Edits to a minibinder against a DUF4258 domain-containing protein

An isoleucine in a loop of the target stood out at this site, ringed by side chains from two of the binder's helices. The target was a DUF4258 domain-containing protein from a Deltaproteobacteria bacterium, and the binder was an 88-residue minibinder. All structures and binding outcomes here were predicted from computer models, and none was measured.

Target sequence: MGAGQLVEINKRLEPDEATKVISDIVRHGGEIVLSRHCRNRMNERNLSMHDLLAVLLNGVVEGSPEYSKEHEQYRYKVTGQTIDSGKATAVTVILNHRSILIVTVY

Starting binder: NRVLEKFRELAPEVVEELMRNGPESFLPFAFRLVRPSPDLSRKEKLELAELFRIAYRRYSEVPPDATPEEIVEFFIRVVEREARELLQ

Here is the predicted structure of the unmutated complex.
């Protein structure tokens, strides 16, 4: 069972899988943790929590997942429309089956 | 108030979605309806989205045998009570 078993249970999800997992977590009331960088970026872009929710609930993961050593998980770029039809991307880490972290938005 | 009037206009459709596809479909669907609303400013759309979030937080208080009309009226009462500052 040694060190290898629990080093990291991180699975790279295909974009379609990640889209569904992230939206399902948010739809079921999962925790959305905002990093300090994400909060600053939202303020800079005049993005509200409602805009972020719109993107996470109705957006799609685009591009290849990128591994984050800091979070020991893959990062997924969720792109979608804001509440007023703008476009935004939320860089999202899946922490567990009920929680996600938003690293930044652009 | 234009935001409350729009909420009243859209709520039946959102309630239909709730009953058809369950509570998890509520916010995605509501937000998709808010986005294209042609006569609302960005601020008004954010307010409307908040009204749907408020209603969704109280969804579990709806009696299981409520009619669609009763659910809509319940949501209207909830948002009028809890979002008074937004609706002023």
């Amino acid at each position: 069972m040694g060190a290898g078993q629990l080093v990291e249970i991180n699975k790279r999800l295909e974009p379609d899988e990640a889209t569904k997992v992230i939206s399902d977590i948010v739809r079921h009331g999962g925790e959305i943790v905002l990093s300090r960088h994400c909060r600053n970026r939202m303020n800079e872009r005049n993005l509200s929590m409602h805009d972020l929710l719109a993107v996470l609930l109705n957006g799609v993961v685009e591009g290849s997942p990128e591994y984050s050593k800091e979070h020991e998980q893959y990062r997924y770029k969720v792109t979608g429309q804001t509440i007023d039809s703008g476009k935004a991307t939320a860089v999202t880490v899946i922490l567990n089956h009920r929680s996600i972290l938003i690293v930044t938005v652009y | 108030n234009r935001v409350l009037e729009k909420f009243r206009e859209l709520a039946p459709e959102v309630v239909e979605e709730l009953m058809r596809n369950g509570p998890e479909s509520f916010l995605p669907f509501a937000f998709r309806l808010v986005r294209p609303s042609p006569d609302l400013s960005r601020k008004e759309k954010l307010e409307l989205a908040e009204l749907f979030r408020i209603a969704y937080r109280r969804y579990s208080e709806v009696p299981p045998d409520a009619t669609p009309e009763e659910i809509v009226e319940f949501f209207i009462r909830v948002v009028e009570r809890e979002a008074r500052e937004l609706l002023q």

That isoleucine was the target's Ile83. Nearby, a target helix presented His50, Leu53, Ala54, Leu57 and Asn58. The acidic Asp51 and Asp84 lay toward one end of the site, and Arg27 and His28 toward the other. Each trial was built on and compared with the baseline, the best design up to that point.

Trial 1. The binder received isoleucine in place of Phe31, glutamine in place of Arg35 and asparagine in place of Glu50. Phe31 had rested on the target's Leu53, Ala54, Leu57 and Ile83, while Arg35 and Glu50 had hydrogen-bonded to its Gln81 and His50, respectively. Predicted affinity stayed about level, and the edits were dropped. Ile31 exchanged the target's Ile83 for His50, Gln35 bonded to its Asn58 and the backbone of Gln81 and Thr82, and Asn50 only grazed His50. The binder's Pro28 and Arg32 lost their bonds to Asn58, so gains and losses may have cancelled.

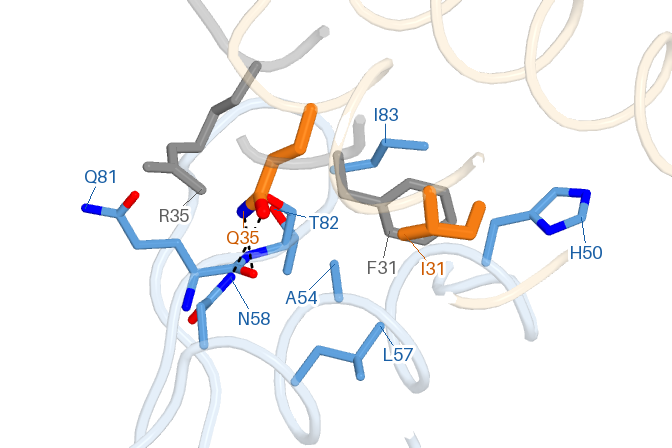
Glutamine in place of Arg35 and isoleucine in place of Phe31, with old side chains gray, new ones orange and target residues, including Leu57, Asn58 and Ile83, blue. These views use one predicted model apiece and draw its polar contacts as dashes; the description keeps to bonds found in a majority of the models.

Trial 2. Glutamine was put in place of the binder's Phe31, the ring lying between the target's helix and Ile83. Predicted affinity for the target was greatly reduced. Gln31 touched only the target's Ala54, and the binder's Arg53 lost contact with the target's Leu53. A polar amide was probably a poor cover for this hydrophobic patch.

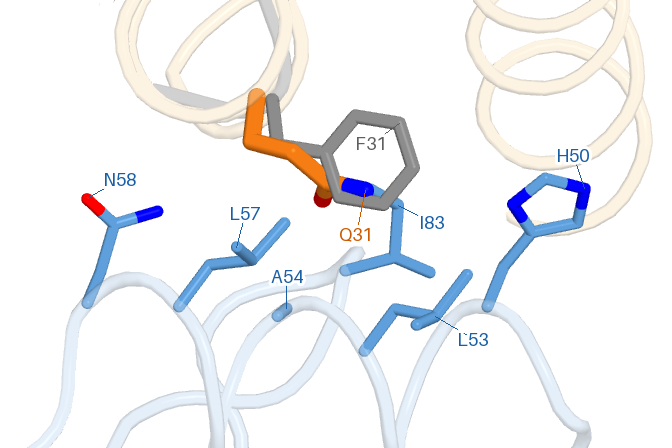
Glutamine in place of Phe31, beside the target's Leu53, Ala54, Leu57 and Ile83.

Trial 3. The binder took leucine in place of Arg32, tryptophan in place of Lys45 and threonine in place of Glu50. Arg32 and Glu50 had hydrogen-bonded to the target's Asn58 and His50, and Lys45 had lain along its Ile83 and Asp84. Carrying these edits, the binder was expected to be far weaker than the baseline. It could not be placed reliably on the target. Lost hydrogen bonds or the indole's bulk could have been responsible, but the effects could not be separated.

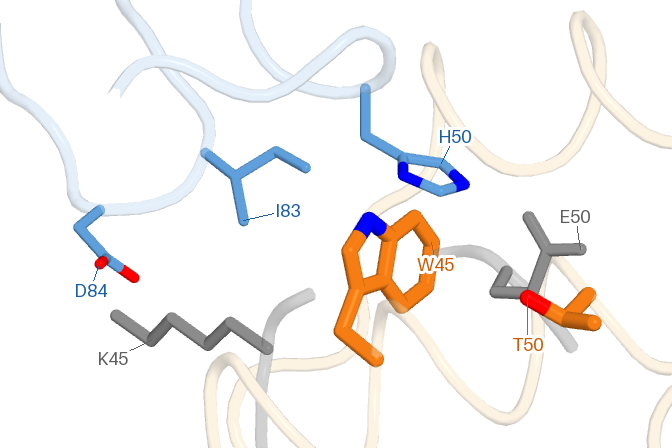
Tryptophan in place of Lys45 and threonine in place of Glu50, with the target's His50, Ile83 and Asp84.

Trial 4. Glycine was put in place of the binder's Glu24, which had touched and hydrogen-bonded to the target's His28. In the model, this edit strongly favored complex formation, and the variant became the baseline. Gly24 only brushed the target's Arg27 and His28, so the contacts did not explain the gain. Removing the side chain may have relieved crowding or spared a carboxylate the cost of shedding water.

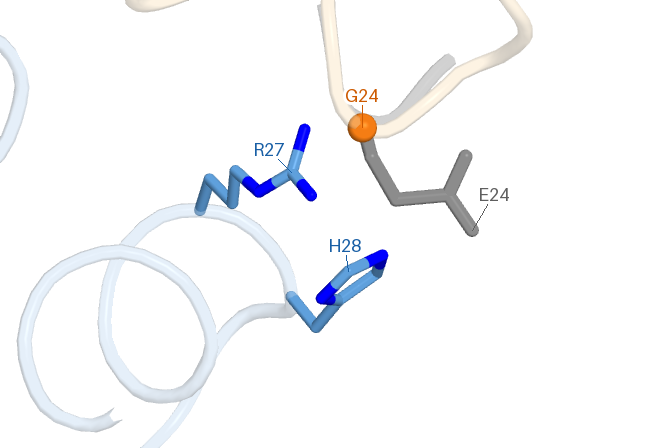
Glycine in place of Glu24, near the target's Arg27 and His28.

Trial 5. The binder received leucine in place of Phe31, which in this baseline touched the target's His50, Leu53, Ala54 and Ile83. Predicted affinity went sharply down. Leu31 reached only Leu53 and Ala54, and the binder's Arg53 again lost the target's Leu53. In these surroundings, the smaller side chain apparently left part of the patch uncovered.

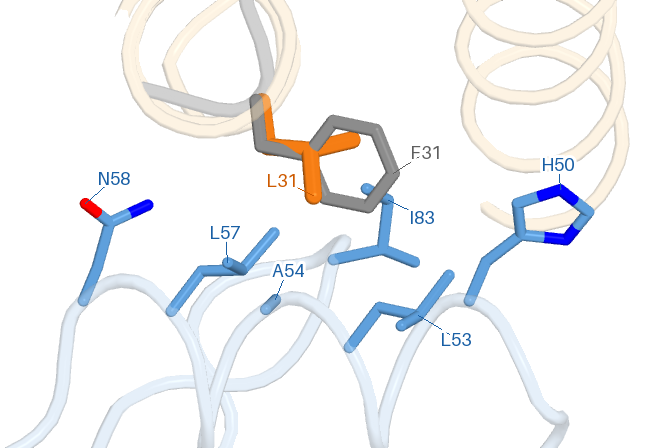
Leucine in place of Phe31, with the target's His50, Leu53, Ala54 and Ile83.

Trial 6. Glycine was put in place of the binder's Ala49, whose methyl group sat against the target's His50 and Ile83. Afterward, computed affinity for the target was much lower. Gly49 made scant contact with either residue. The methyl probably filled a small space between them, and glycine may also have loosened the binder's third helix.

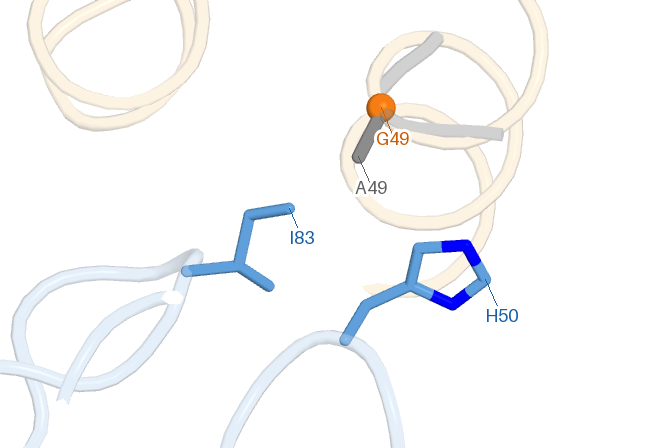
Glycine in place of Ala49, beside the target's His50 and Ile83.

Trial 7. The binder took lysine in place of Arg32, asparagine in place of Val34 and lysine in place of Arg42. Arg32 had bonded to the target's Asn58, and Val34 had touched its Ile83. Arg42 had formed salt bridges with the target's Asp51 and Asp84 and a hydrogen bond to its Asn46 backbone. With these edits, the binder was predicted to be far weaker than the baseline. No dependable bound arrangement emerged. Charge was conserved, so the cause may have been the lost guanidinium groups, a polar residue beside Ile83, or both.

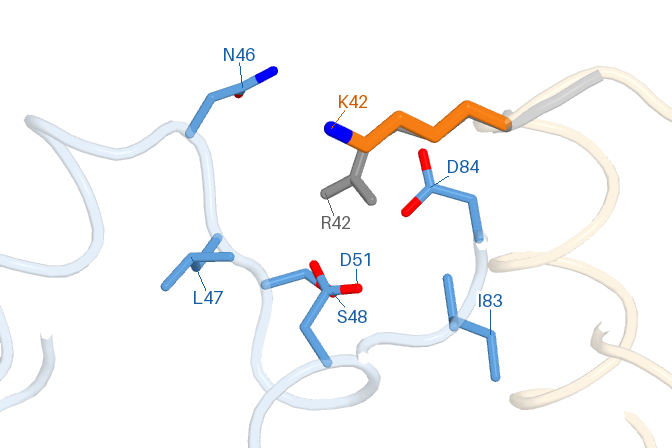
Lysine in place of Arg42, with the variant overlaid on the earlier design's pose near the target's Asn46, Asp51 and Asp84.

Trial 8. The binder received proline in place of Leu27, arginine in place of Lys45 and glutamate in place of Ala49. Leu27 had skimmed the target's Leu57, Lys45 had touched its Ile83 and Asp84, and Ala49 its His50 and Ile83. Together, the edits were predicted to disfavor complex formation strongly. The binder's position on the target was uncertain. Proline can distort a helix, and glutamate might not fit the space alanine occupied, but neither was tested alone.

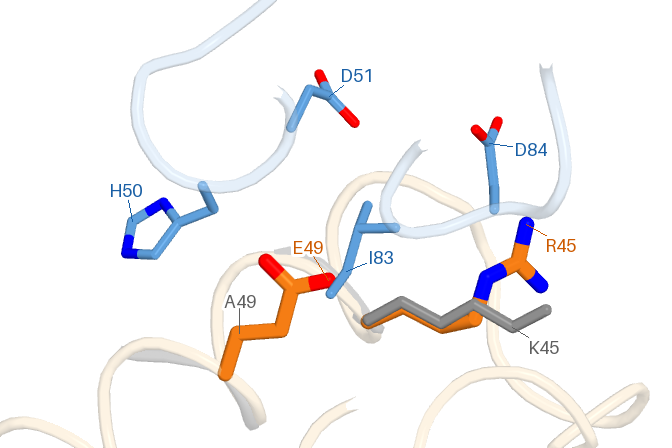
Glutamate in place of Ala49 and arginine in place of Lys45, overlaid on the earlier design's pose with the target's His50, Asp51, Ile83 and Asp84.

Trial 9. Lysine was put in place of the binder's Arg35, which bonded to the target's Gln81 and lay across Ile83 and Ser85. Predicted affinity went down. Lys35 kept the bond and the Ser85 contact but no longer met Ile83. Arginine's longer, broader side chain probably covered the loop better.

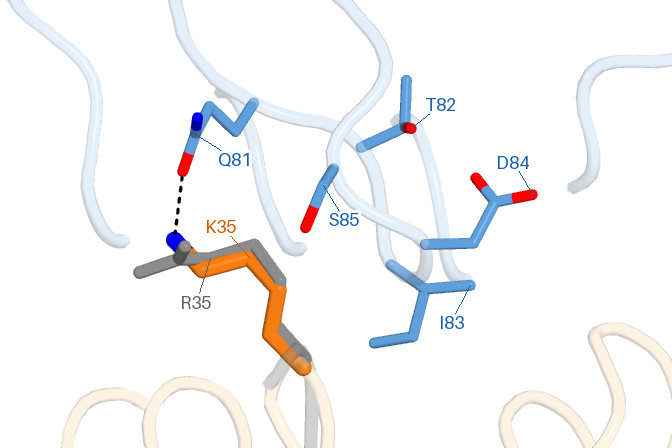
Lysine in place of Arg35, with the target's Gln81, Ile83 and Ser85.

Trial 10. The binder took leucine in place of Phe31, alanine in place of Pro36 and tryptophan in place of Tyr56. Phe31 had touched the target's His50, Leu53, Ala54 and Ile83, Pro36 had made no lasting contact, and Tyr56 had grazed the target's Arg27. Modelled affinity for the target improved, and all three edits entered the baseline.

Leu31 now reached the target's Ile83 as well as Leu53 and Ala54. The binder's Leu27 settled against the target's Leu57, and its Arg53 against His50, although neither Ala36 nor Trp56 touched the target steadily. Since leucine alone had fared badly in trial 5, one or both companion edits probably altered how the helices sat.

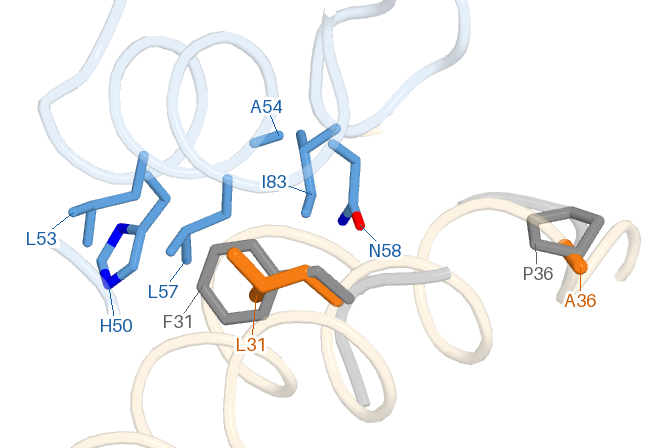
Leucine in place of Phe31 and alanine in place of Pro36, with the target's Leu53, Ala54, Leu57 and Ile83.

Trial 11. Glutamate was put in place of Asn21, a residue of the binder's first helix with no regular target contact. Carrying this edit, the binder was expected to bind about as well as the baseline, which was retained. Glu21 also stayed clear of the target, probably explaining the tolerance, although the binder's Arg53 slipped off the target's His50.

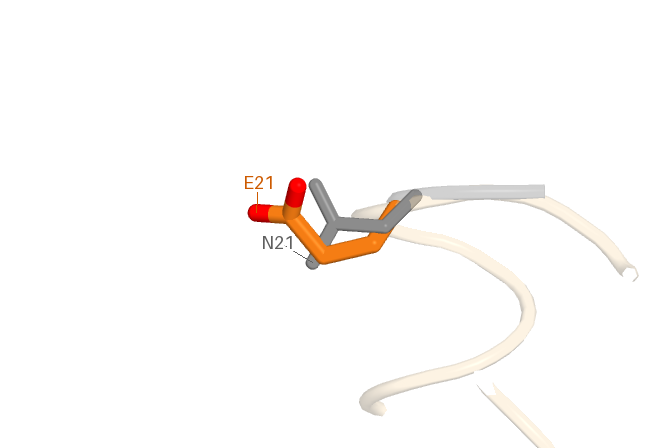
Glutamate in place of Asn21, with no target residue near enough to draw.

Trial 12. The binder received lysine in place of Leu46, which lay against the target's His50 and Ile83. In the model, this strongly disfavored complex formation. Lys46 kept only Ile83, the binder's Leu31 and Val34 lost that residue, and Gly24 lost a backbone bond to the target's Arg27. New bonds from the binder's Arg35 to the target's Thr82 and Asp84 backbone did not compensate. A charge at the edge of the hydrophobic cluster probably disturbed its fit.

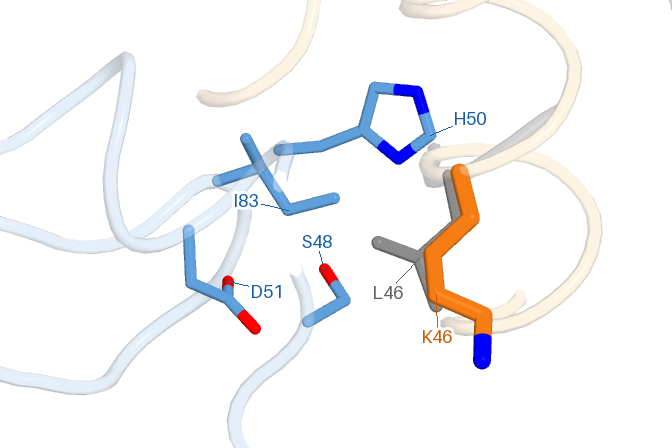
Lysine in place of Leu46, near the target's Ser48, His50, Asp51 and Ile83.

Trial 13. Arginine was put in place of Ile76, in the binder's fourth helix and away from the target. Predicted affinity was essentially flat, and the edit was set aside. Arg76 made no steady contact either, so even this marked chemical change apparently left the interface undisturbed.

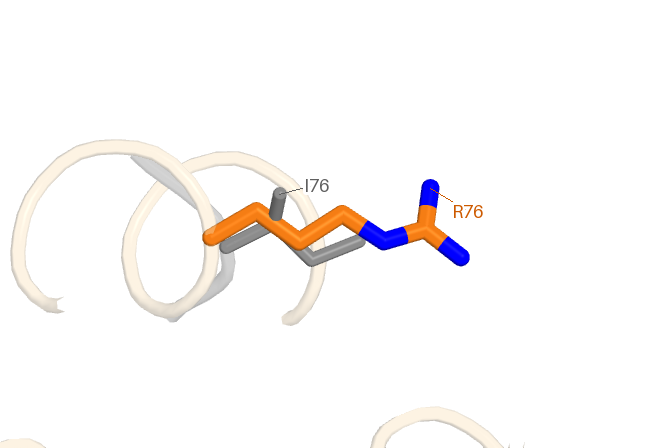
Arginine in place of Ile76, with no target residue within drawing range.

Trial 14. The binder took tyrosine in place of Arg53, which touched the target's His50. Computed affinity for the target rose, and the variant became the baseline. Tyr53 lay against both His50 and Leu53 of the target, and the binder's Trp56 came to rest on the target's Gly29. An aromatic ring probably suited the neighboring imidazole and leucine better than a flexible, charged chain.

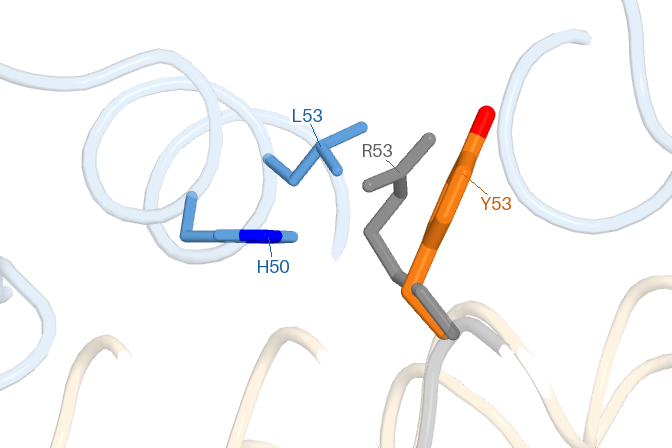
Tyrosine in place of Arg53, beside the target's His50 and Leu53.

Trial 15. The binder received glycine in place of Pro28, histidine in place of Arg42 and glutamate in place of Tyr53. Pro28 had rested on the target's Arg27 and Leu57, Arg42 had bridged its Asp51 and Asp84, and Tyr53 had covered its His50 and Leu53. So edited, the binder was predicted to be much weaker than the baseline. Gly28 retained only a backbone bond to the target's Asn58. His42 hydrogen-bonded to the target's Asp84 without salt bridges, and Glu53 bonded to its His50 but left Leu53. Nonpolar contact and charge pairing were lost together, and either could have contributed.

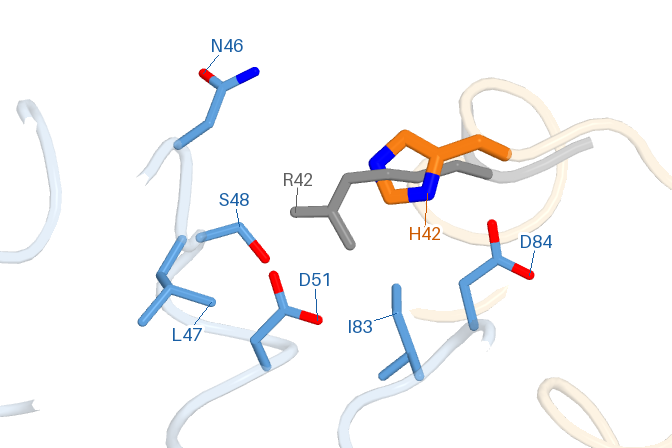
Histidine in place of Arg42, with the target's Asn46, Asp51 and Asp84.

Trial 16. Lysine was put in place of the binder's Arg42, which engaged the target's Asp51, Asp84 and Asn46 backbone. This edit was predicted to disfavor complex formation. Lys42 kept the salt bridge to Asp84 but lost the other partners, and the binder's Lys45 lost contact with Asp84. An ammonium group apparently could not span what the guanidinium had.

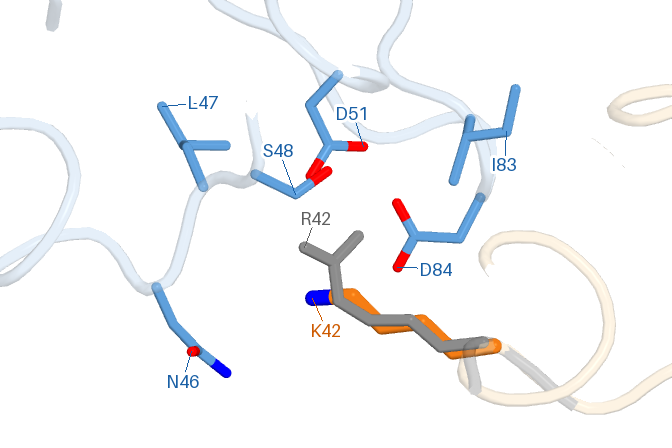
Lysine in place of Arg42, near the target's Asn46, Asp51 and Asp84.

Trial 17. The binder took leucine in place of Arg42, the partner of the target's Asp51, Asp84 and Asn46 backbone. Predicted affinity fell. Leu42 merely leaned on Asp84, and the binder's Gly24 lost its backbone bond to the target's Arg27. Because charged lysine and nonpolar leucine both fell short, arginine's advantage probably lay in its reach and bonding geometry as well as its charge.

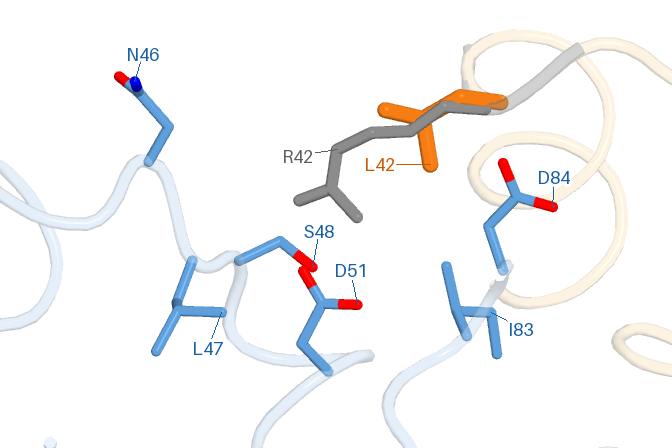
Leucine in place of Arg42, beside the target's Asn46, Asp51 and Asp84.

Trial 18. Isoleucine was put in place of the binder's Leu46, which in this baseline touched the target's Ile83. Predicted affinity for the target was about unchanged, and leucine was retained. Ile46 touched the target's Ser48 instead of Ile83. Taken with the lysine of trial 12, this suggested that nonpolar character mattered more here than any particular contact.

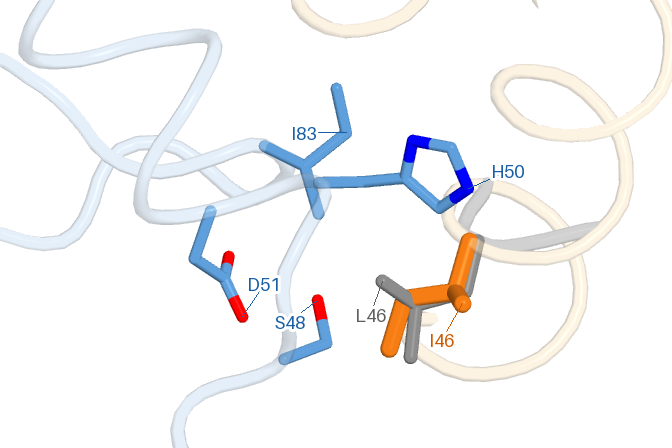
Isoleucine in place of Leu46, with the target's Ser48, His50 and Ile83.

The best design was that of trial 14, carrying Gly24, Leu31, Ala36, Tyr53 and Trp56. Its interface was modelled with confidence, and its predicted binding was far better than that of the starting design.

Final binder: NRVLEKFRELAPEVVEELMRNGPGSFLPFALRLVRASPDLSRKEKLELAELFYIAWRRYSEVPPDATPEEIVEFFIRVVEREARELLQ

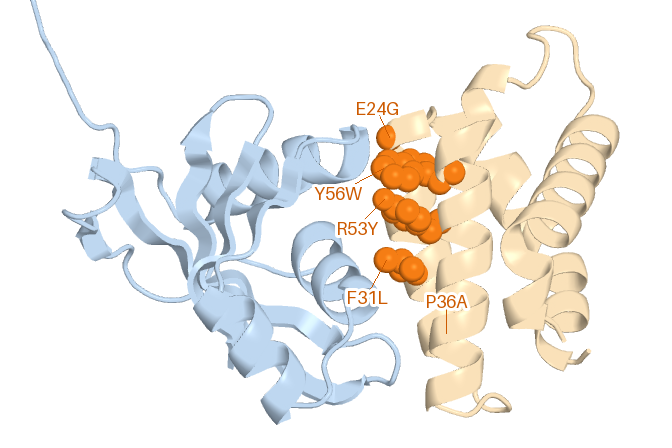
The whole final complex, with the target pale blue, the binder pale orange and side chains that differ from the start as orange spheres.

The predictions favored nonpolar cover over the target's Ile83 and the helix face bearing His50, Leu53, Ala54 and Leu57. On the binder, this meant a hydrophobic residue at 31, leucine or isoleucine at 46, alanine at 49 and tyrosine at 53, supported by Leu27, Pro28 and Val34. Leucine at 31 was favored over phenylalanine only in the company of Ala36 and Trp56.

Around this center, the predictions favored binder arginines at 42, for the target's Asp51, Asp84 and Asn46 backbone, and at 35, for its Gln81 and Ile83. Glycine was preferred to glutamate at binder position 24, opposite the target's Arg27 and His28. The binder's Arg32, Lys45 and Glu50 also made contacts, but were never tested singly, while positions 21 and 76 appeared tolerant. The changes to avoid, by these predictions, were glutamine at 31, lysine at 46, glycine at 49, and lysine as a stand-in for arginine at 35 or 42.